Biochemist: The target is a thioesterase putative domain-containing protein from Hyphomicrobiales: MNPVTLAAYLHEHIPISRGMAVSVLRASAAEVALEAPLGPNINVHGTMFGGSVSTLGLLAAWSVLHLRLEAEGIANRLVIHKTDVEYLLPVTGTAQALSSLDATDWDSFRHMLERRSKARLTVVAEIICDGLVVARLTGEFVAIAERQNEDKSRQ

The starting antibody Fv, numbered sequentially along each chain, is: VH: QVQLVQSGAEVKKPGASVKVSCRASGYTLDIPPLSWVRQAPGQGLEWMGWIIAMFDKTDYSQKLQGRVTMTTDTSTNTVYMELRTLQSDDTAVYYCARPRSSDDDYYDDRAMHVWGQGTTVTVSS VL: DVVMTQSPLSLPVTLGQPASISCRSSQSKYPNFLDLFLNWFQQGPGQSPRRLIYKGSNRDSGVPDRFSGSGSGTDFTLKISRVEAEDVGVYYCMQSLQSPPTFGGGTKVEIK

Predicted starting complex, target first:
């Protein structure tokens, strides 16, 4: 998917991303950059709501893994198992979440997924506002391989 | 309208200190970070550090660490930059600036960089 | 620190002609995201700097459309399609991806 199609995909399948006004700055099998404005994500103090900060990071991390699995033709179900978020600075404007995949981690993950039909991968997203790292999200994802065209249920 | 108004020119001797003020109007300093950038005569722009007033959080360039202190007075909406142990190569125009700015619209990430008018500091014997 | 290197250092131009300024970065922690955090500033004689371009190619409010930014990876360009007398000054690139933010050395644009 490119930035336009990923934005549409997120808004359709994860509707809270539309409410957050998430846009896609970069989309590839190696890296994703997402962006969210302050306005729809504002808290009572005039900064970005912490839940929006963590969600933006989670969406970036999920998206890069999703796009990589798609690009390699791996039918899967992808779920988040655990997130950890470090809030470093208040977010005073539009924020960008940057996420990319480590080649070594990907190779290990893909090998396990092929052998066991289930694998875990930790993906990091850094949240930036005006050149400052304002938060860091670490997500542990679980992918479950699905059989193509042999399963009774098609989802 | 967002404006940054700085204190006037200063002449100092080597070894002295200078404290430059930057007063903001049109927004509250509590949340947005404010940067200091200096420019020696005929030279380029050099980032000095920034402050986030709400958390008393500062980050200084490695070159100036130990000589610079940035503080705020939220009651007057003013940021101060103090540079100690002045040397002749500290002669420069000192600017305060927001790293991003949108004075009336948190939605618009076309934030303007708002700069103060500059404060000339001359260090001479 | 991310080092930003500009060329040329001095750029004499004829009024009405195009100008092009190059900016090259050293490697950052996120090598393919720098274009999203690249800024261009203009400083007229005796004036404070003014931001022209953010996110590599977006013009700031009130910036004429003769200014354009482009580039990716480590190589970035500011173009002025037709230089006017008011464009005289020094131009700086700046990256804001990785702290500390860093400026290029500047390119002085002057009329021949």
């Amino acid at each position: 998917m490119n930035p336009v199609t990923l934005a549409a995909y997120l808004h359709e399948h994860i509707p809270i991303s539309r409410g957050m006004a998430v846009s896609v700055l970069r989309a590839s099998a190696a890296e994703v950059a997402l962006e969210a404005p302050l306005g729809p994500n504002i808290n009572v103090h005039g900064t970005m709501f912490g839940g929006s900060v963590s969600t933006l990071g989670l969406l970036a991390a999920w998206s890069v893994l999703h796009l990589r699995l798609e690009a390699e033709g791996i039918a899967n179900r992808l779920v988040i198992h655990k997130t950890d978020v470090e809030y470093l600075l208040p977010v005073t404007g539009t924020a960008q979440a940057l996420s990319s995949l480590d080649a070594t981690d990907w190779d290990s993950f893909r090998h396990m997924l092929e052998r066991r039909s289930k694998a875990r991968l930790t993906v990091v997203a850094e949240i930036i506002c005006d050149g400052l790292v304002v938060a860091r999200l670490t997500g542990e994802f679980v992918a479950i391989a699905e059989r193509q065209n042999e399963d009774k249920s098609r989802q | 309208q967002v404006q940054l108004v700085q204190s006037g020119a200063e002449v100092k001797k080597p070894g002295a200190s200078v404290k430059v003020s930057c007063r903001a109007s049109g927004y509250t300093l509590d949340i947005p970070p404010l940067s200091w950038v200096r420019q020696a005569p005929g030279q380029g722009l050099e980032w000095m550090g920034w402050i986030i007033a709400m958390f008393d959080k500062t980050d200084y360039s490695q070159k100036l660490q130990g000589r610079v202190t940035m503080t705020t007075d939220t009651s007057t909406n003013t940021v101060y930059m103090e540079l100690r142990t002045l040397q002749s190569d500290d002669t420069a125009v000192y600017y305060c600036a927001r790293p991003r700015s949108s004075d009336d619209d948190y939605y618009d990430d076309r934030a303007m960089h708002v700069w103060g008018q500059g404060t000339t500091v001359t260090v001479s014997s | 620190d991310v080092v930003m290197t500009q060329s040329p250092l001095s750029l004499p131009v004829t009024l009405g002609q195009p100008a092009s300024i190059s900016c090259r970065s050293s490697q950052s922690k996120y090598p393919n995201f720098l274009d999203l955090f690249l800024n261009w500033f203009q400083q007229g004689p005796g004036q404070s700097p003014r931001r022209l371009i953010y996110k590599g190619s977006n013009r700031d409010s009130g910036v004429p459309d003769r200014f354009s930014g482009s580039g990716s990876g480590t190589d970035f360009t500011l173009k002025i399609s037709r230089v006017e007398a008011e464009d005289v000054g020094v131009y700086y690139c700046m990256q804001s991806l990785q702290s500390p933010p860093t400026f290029g050395g500047g390119t002085k644009v002057e009329i021949k």

Structural biologist: Every structure and change in binding here is predicted, not measured.

Biochemist: What does heavy-chain I52L do?

Structural biologist: It outperforms the start in silico and becomes the running best. In CDR-H2, leucine rests against target Pro90, as isoleucine does. Heavy-chain Tyr107 gains target Pro37, while heavy-chain Ile31 loses target Thr47. The different branching may let the loops settle better.

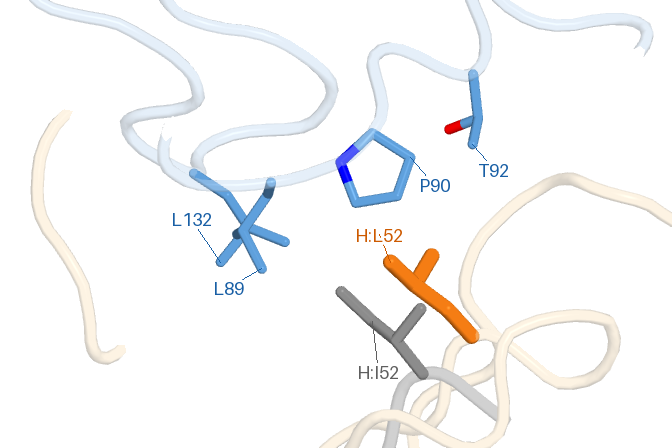
Heavy-chain I52L near target Pro90, with the old side chain gray, the new one orange and target residues blue. Throughout, dashed lines are the polar contacts of just the one model drawn; only those that persist from model to model count as bonds in the text.

Biochemist: And heavy-chain D109S + light-chain F33S?

Structural biologist: The predicted effect is strongly negative. In the running best, Asp109 meets target Thr94, and Phe33 covers target Glu31, Val32, Ala33 and Leu98. The variant cannot be placed reliably. Losing the ring's nonpolar surface is a plausible cause, but either mutation could be responsible.

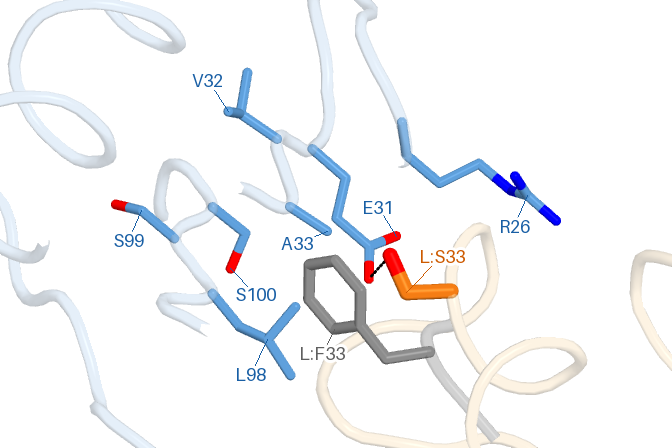
Light-chain F33S beside target Glu31, Val32, Ala33 and Leu98.

Biochemist: What about light-chain L97P, in CDR-L3?

Structural biologist: It is predicted to diminish binding sharply. Leu97 only grazes target Leu98, Ile128 and Gly131, yet with proline the binding mode becomes uncertain. Proline's constrained backbone might distort the loop.

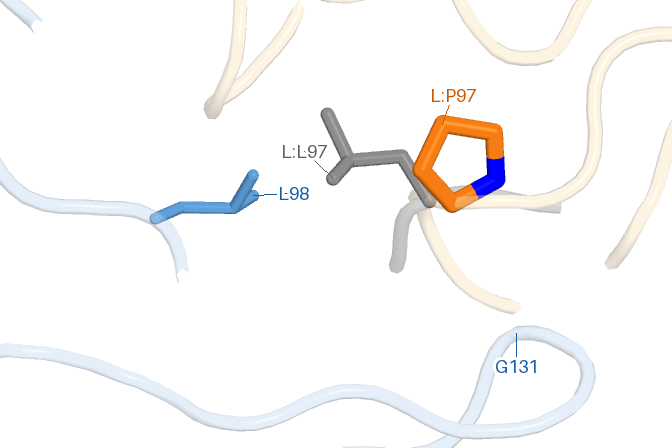
Light-chain L97P near target Leu98 and Gly131.

Biochemist: How does heavy-chain Y106Q + light-chain F33Q fare?

Structural biologist: It underperforms badly in silico. Tyr106 lies against target Leu38 and Ile42, and Phe33 against the patch around target Ala33 and Leu98. With both glutamines, no dependable complex emerges. Polar amides probably suit these surfaces poorly, though the two effects cannot be separated.

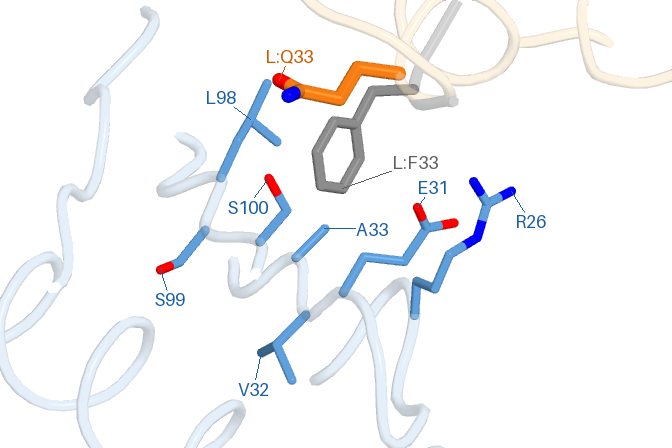
Light-chain F33Q, laid onto the earlier pose, near target Ala33 and Leu98.

Biochemist: And light-chain N32D, in CDR-L1?

Structural biologist: That is predicted to be highly deleterious. Asn32 hydrogen-bonds to target Glu31 and makes a backbone hydrogen bond with target Arg26. Aspartate has nearly the same shape, but leaves the pose unresolved. It likely replaces a hydrogen-bond donor with a charge that Glu31 repels.

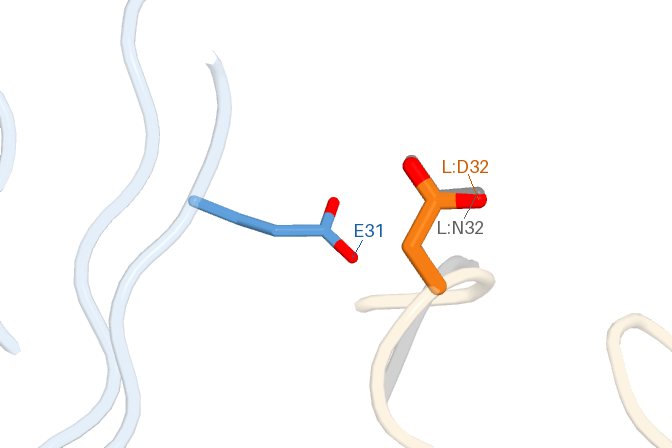
Light-chain N32D beside target Glu31.

Biochemist: What happens with heavy-chain L52E?

Structural biologist: Predicted binding falls steeply, so leucine stays. Leu52 leans on target Pro90, whereas the glutamate variant has no trustworthy placement. Proline's hydrocarbon ring presumably accepts isoleucine or leucine but offers nothing to a carboxylate.

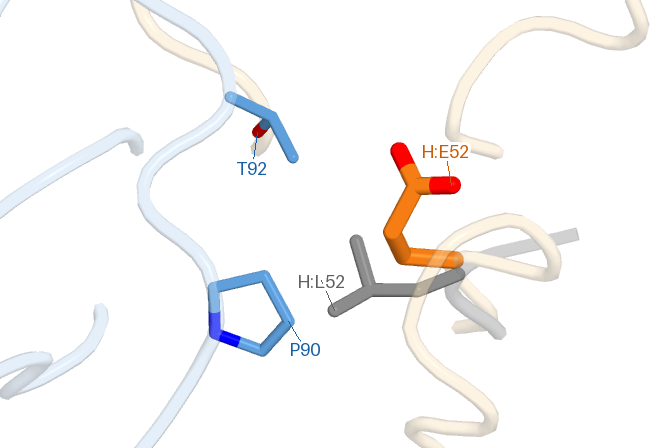
Heavy-chain L52E, laid onto the earlier pose, near target Pro90 and Thr92.

Biochemist: And heavy-chain M54K, in the same loop?

Structural biologist: It is predicted to boost binding greatly, and joins I52L in the running best. Methionine has no lasting contact with the target, while lysine hydrogen-bonds to the backbone of target His45. Its long side chain, tipped with a donor, seems to give CDR-H2 an extra anchor.

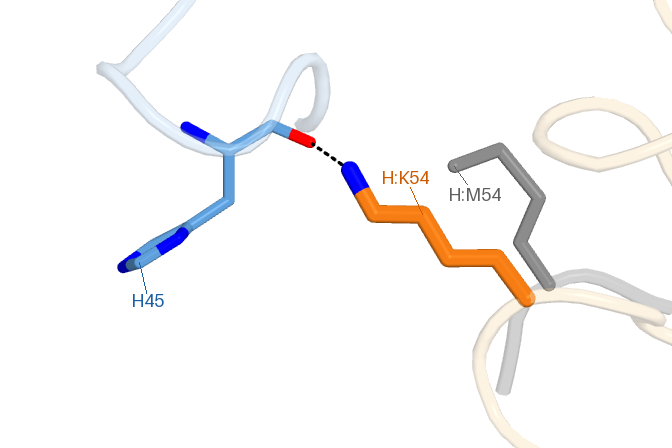
Heavy-chain M54K near target His45.

Biochemist: What does heavy-chain H113D do in CDR-H3?

Structural biologist: The predicted effect is negative. Neither residue engages the target consistently. Heavy-chain Tyr106 exchanges target Leu38 for Pro37 and Pro40, which suggests an indirect effect on the loop, but the contacts don't explain the loss.

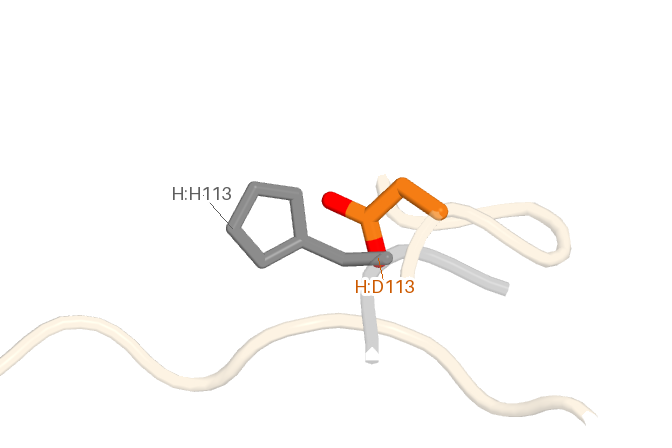
Heavy-chain H113D, with no target residue close enough to draw.

Biochemist: How about heavy-chain K57M + light-chain S96M?

Structural biologist: The pair underperforms in silico. Lys57 just brushes target Leu89, whereas Met57 lies against Leu89 and Pro90. Met96 touches target Asp130 and Gly131, but Ser96's backbone-to-backbone hydrogen bond with Gly131 is gone. Heavy-chain Tyr106 also loses target Leu38. These losses may outweigh the added nonpolar contact.

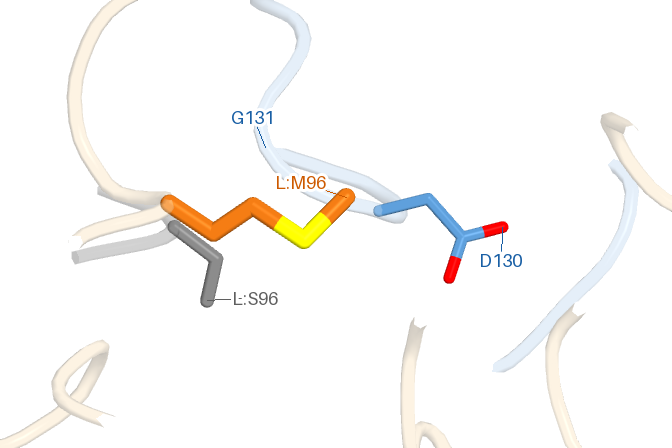
Light-chain S96M near target Asp130 and Gly131.

Biochemist: And heavy-chain I31L, in CDR-H1?

Structural biologist: It is predicted to be neutral, and isn't kept. Both isomers sit against target Thr92, so this spot appears to tolerate either shape. Light-chain Leu36 loses its contact with target Arg26, at no evident cost.

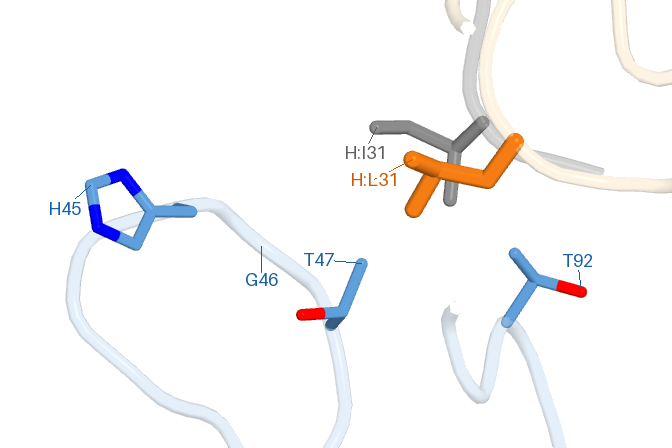
Heavy-chain I31L near target Thr47 and Thr92.

Biochemist: What about heavy-chain K57M alone?

Structural biologist: It is predicted to be deleterious. Methionine again turns a glancing contact with target Leu89 into fuller contact with Leu89 and Pro90, so the contacts don't explain the result. Lysine's charge or solvation may matter more. This mutation could account for the earlier pair's decline, leaving light-chain S96M's role open.

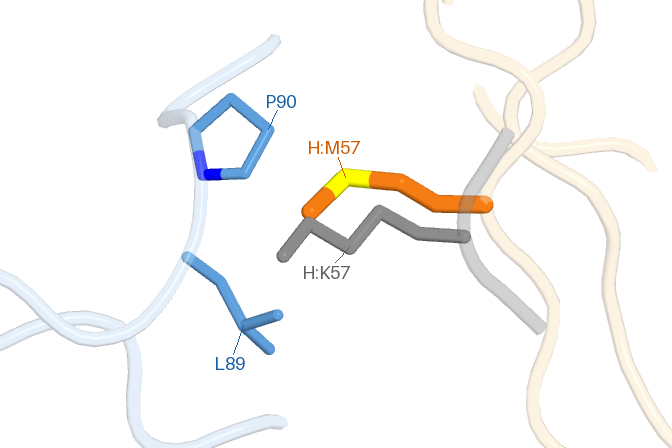
Heavy-chain K57M beside target Leu89 and Pro90.

Biochemist: And heavy-chain D109I + light-chain Y30T?

Structural biologist: Together they are predicted to diminish binding severely. Asp109 has no persistent target contact in the current running best, but Tyr30 hydrogen-bonds to target Glu126 and lies against it and Ile128. The variant's pose is unreliable. Threonine is probably too short to replace tyrosine, though isoleucine could also unsettle CDR-H3.

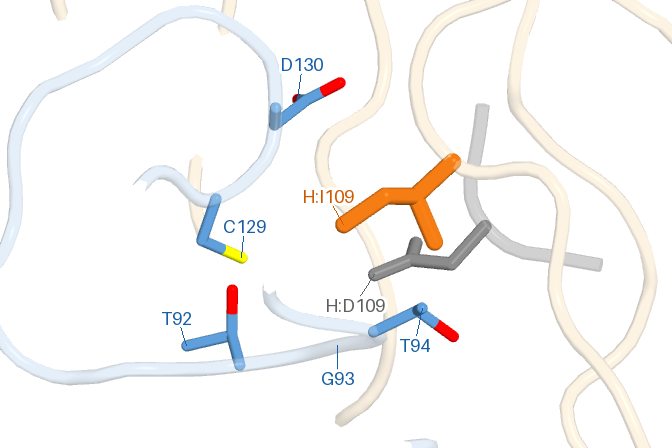
Heavy-chain D109I near target Thr92, Thr94 and Asp130.

Biochemist: What comes of heavy-chain P32D?

Structural biologist: It underperforms by a wide margin in silico. Pro32 only skims target Thr92, yet aspartate leaves no convincing binding mode. So light a contact explains little; perhaps proline holds CDR-H1 in shape, or the new charge is unwelcome.

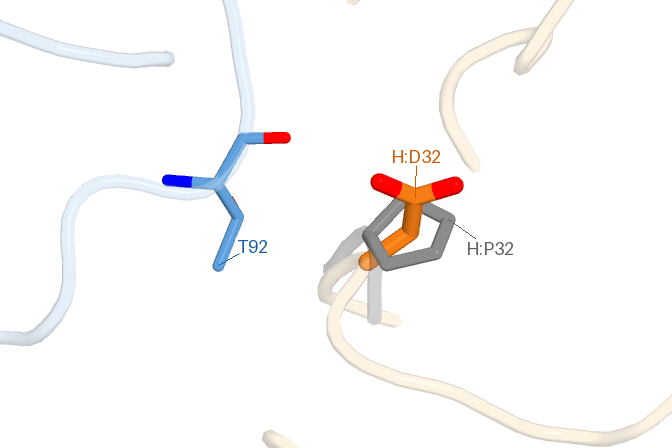
Heavy-chain P32D near target Thr92.

Biochemist: And heavy-chain L29S + light-chain S96M?

Structural biologist: The predicted effect is strongly positive, and both enter the running best. Neither leucine nor serine at heavy-chain position 29 holds a target contact, and Met96 trades Ser96's backbone hydrogen bond with target Gly131 for a faint touch.

The whole pose shifts, however. On the heavy chain, Phe55 gains target Leu38 and Gly46, and Trp50 moves from target Leu89 to Asp130, while Ile31 leaves target Thr92 and Pro33 leaves Asp130. The benefit probably comes from this reseating, but neither mutation can be credited alone.

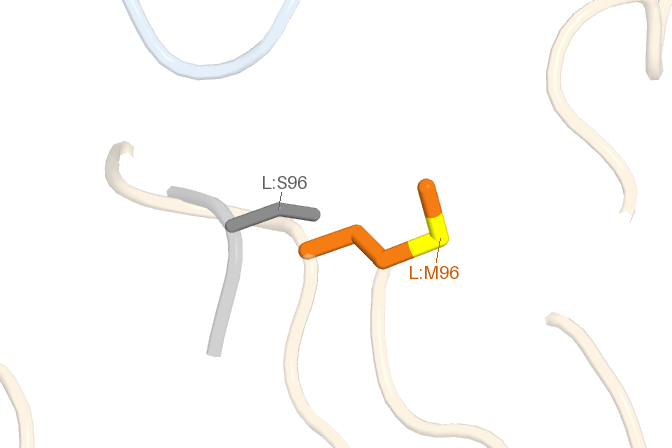
Light-chain S96M, with no target residue close enough to draw.

Biochemist: How does light-chain L97Y fare?

Structural biologist: It is predicted to be very deleterious. Leucine lightly touches target Leu98, Ile128 and Gly131, while tyrosine presses on Leu98 and the antibody shifts. Light-chain Pro31 gains target Ser100, but heavy-chain Phe55 loses target Gly46, Tyr106 loses target Pro40, and Tyr107 loses its hydrogen bond to target Ala21's backbone. Given the proline result too, leucine's shape may be what lets this loop seat properly.

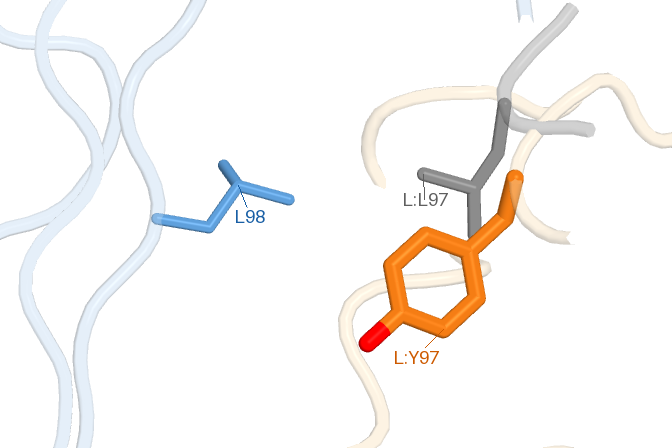
Light-chain L97Y beside target Leu98.

Biochemist: And light-chain N32E + F33L?

Structural biologist: The variant falls far behind in silico. Glu32 makes backbone hydrogen bonds with target Arg26 and Glu31, but, like aspartate, brings a negative charge near Glu31. Leu33 keeps target Glu31, Ala33 and Leu98, exchanging Val32 for Arg26. The pose moves, and heavy-chain Phe55 leaves target Leu38 and Gly46 for Pro90. Either mutation could contribute.

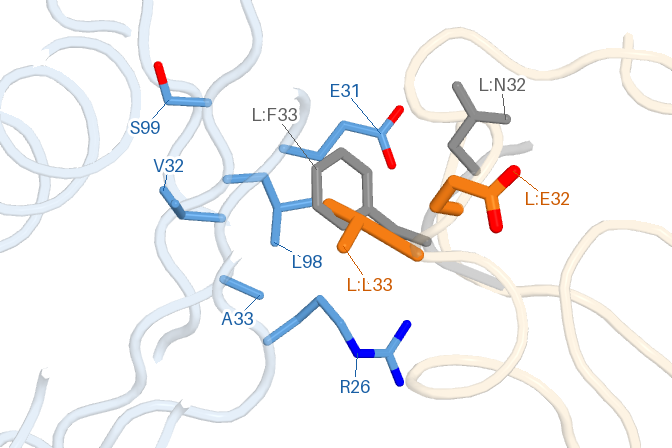
Light-chain N32E + F33L near target Arg26, Glu31, Ala33 and Leu98.

Biochemist: What about light-chain F33L by itself?

Structural biologist: Its predicted effect is heavily negative. Leucine again swaps target Val32 for Arg26, and the pose shifts. Light-chain Lys29 gains a salt bridge with target Glu126, but heavy-chain Phe55 loses target Leu38, Tyr106 loses target Pro40, and Tyr107 loses its hydrogen bond to target Ala21. Hydrophobicity alone seems insufficient here. The broad, flat ring may set the antibody's orientation, which also fits the serine and glutamine variants.

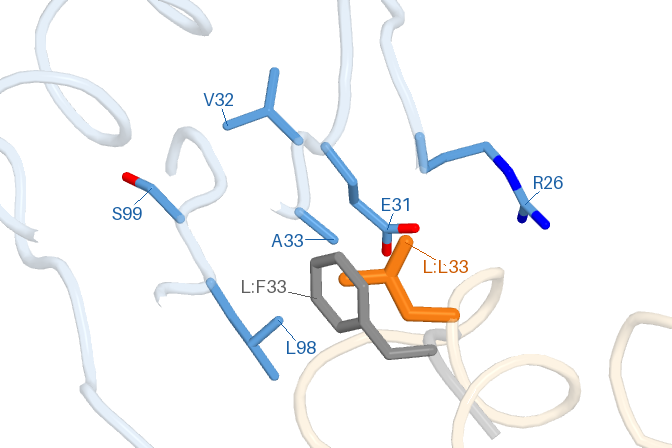
Light-chain F33L near target Arg26, Val32, Ala33 and Leu98.

Biochemist: Which design is best overall?

Structural biologist: The one with heavy-chain L29S + I52L + M54K and light-chain S96M. It far outperforms the start in silico, and its interface is confidently modelled.

Its sequence is: VH: QVQLVQSGAEVKKPGASVKVSCRASGYTSDIPPLSWVRQAPGQGLEWMGWILAKFDKTDYSQKLQGRVTMTTDTSTNTVYMELRTLQSDDTAVYYCARPRSSDDDYYDDRAMHVWGQGTTVTVSS VL: DVVMTQSPLSLPVTLGQPASISCRSSQSKYPNFLDLFLNWFQQGPGQSPRRLIYKGSNRDSGVPDRFSGSGSGTDFTLKISRVEAEDVGVYYCMQMLQSPPTFGGGTKVEIK

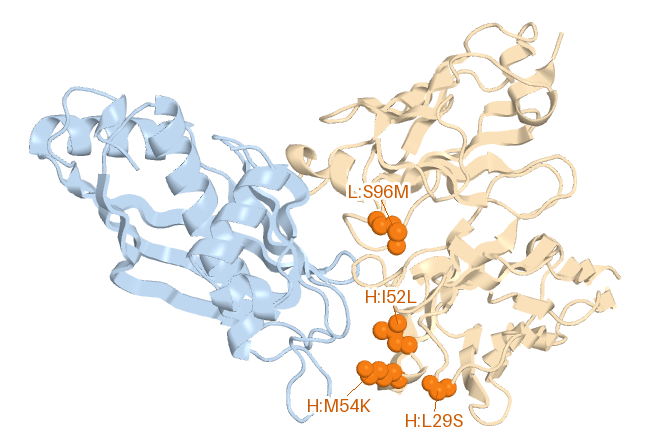
The final complex, with the target pale blue, the binder pale orange and side chains that differ from the start as orange spheres.

Biochemist: So what does this target want from a binder?

Structural biologist: Along the target's strands, the predictions favor light-chain residues offering an aromatic ring at 33 over target Ala33 and Leu98, a neutral amide at 32 facing target Glu31, and leucine at 97. In the final model, light-chain Tyr30 hydrogen-bonds to target Glu126, while Asp35 and Lys55 form salt bridges with target Arg26 and Glu35, respectively.

On the heavy chain, they favor leucine at 52 and lysines at 54 and 57, although these are not prominent contacts in the final pose. There, aromatics cover the target's loops: Phe55 at target Leu38 and Gly46, and Tyr106 and Tyr107 around target Ala21 and Pro37. Heavy-chain Asp109 hydrogen-bonds to target Thr94, and Arg110 pairs with target Asp130. Heavy-chain Ser29 and light-chain Met96 are supported only as a pair.

The predictions disfavor acidic residues at light-chain 32 and heavy-chain 32, 52 and 113, smaller side chains at light-chain 33, and proline or tyrosine at light-chain 97. They also warn against adding local contact at the expense of how both chains sit on the target.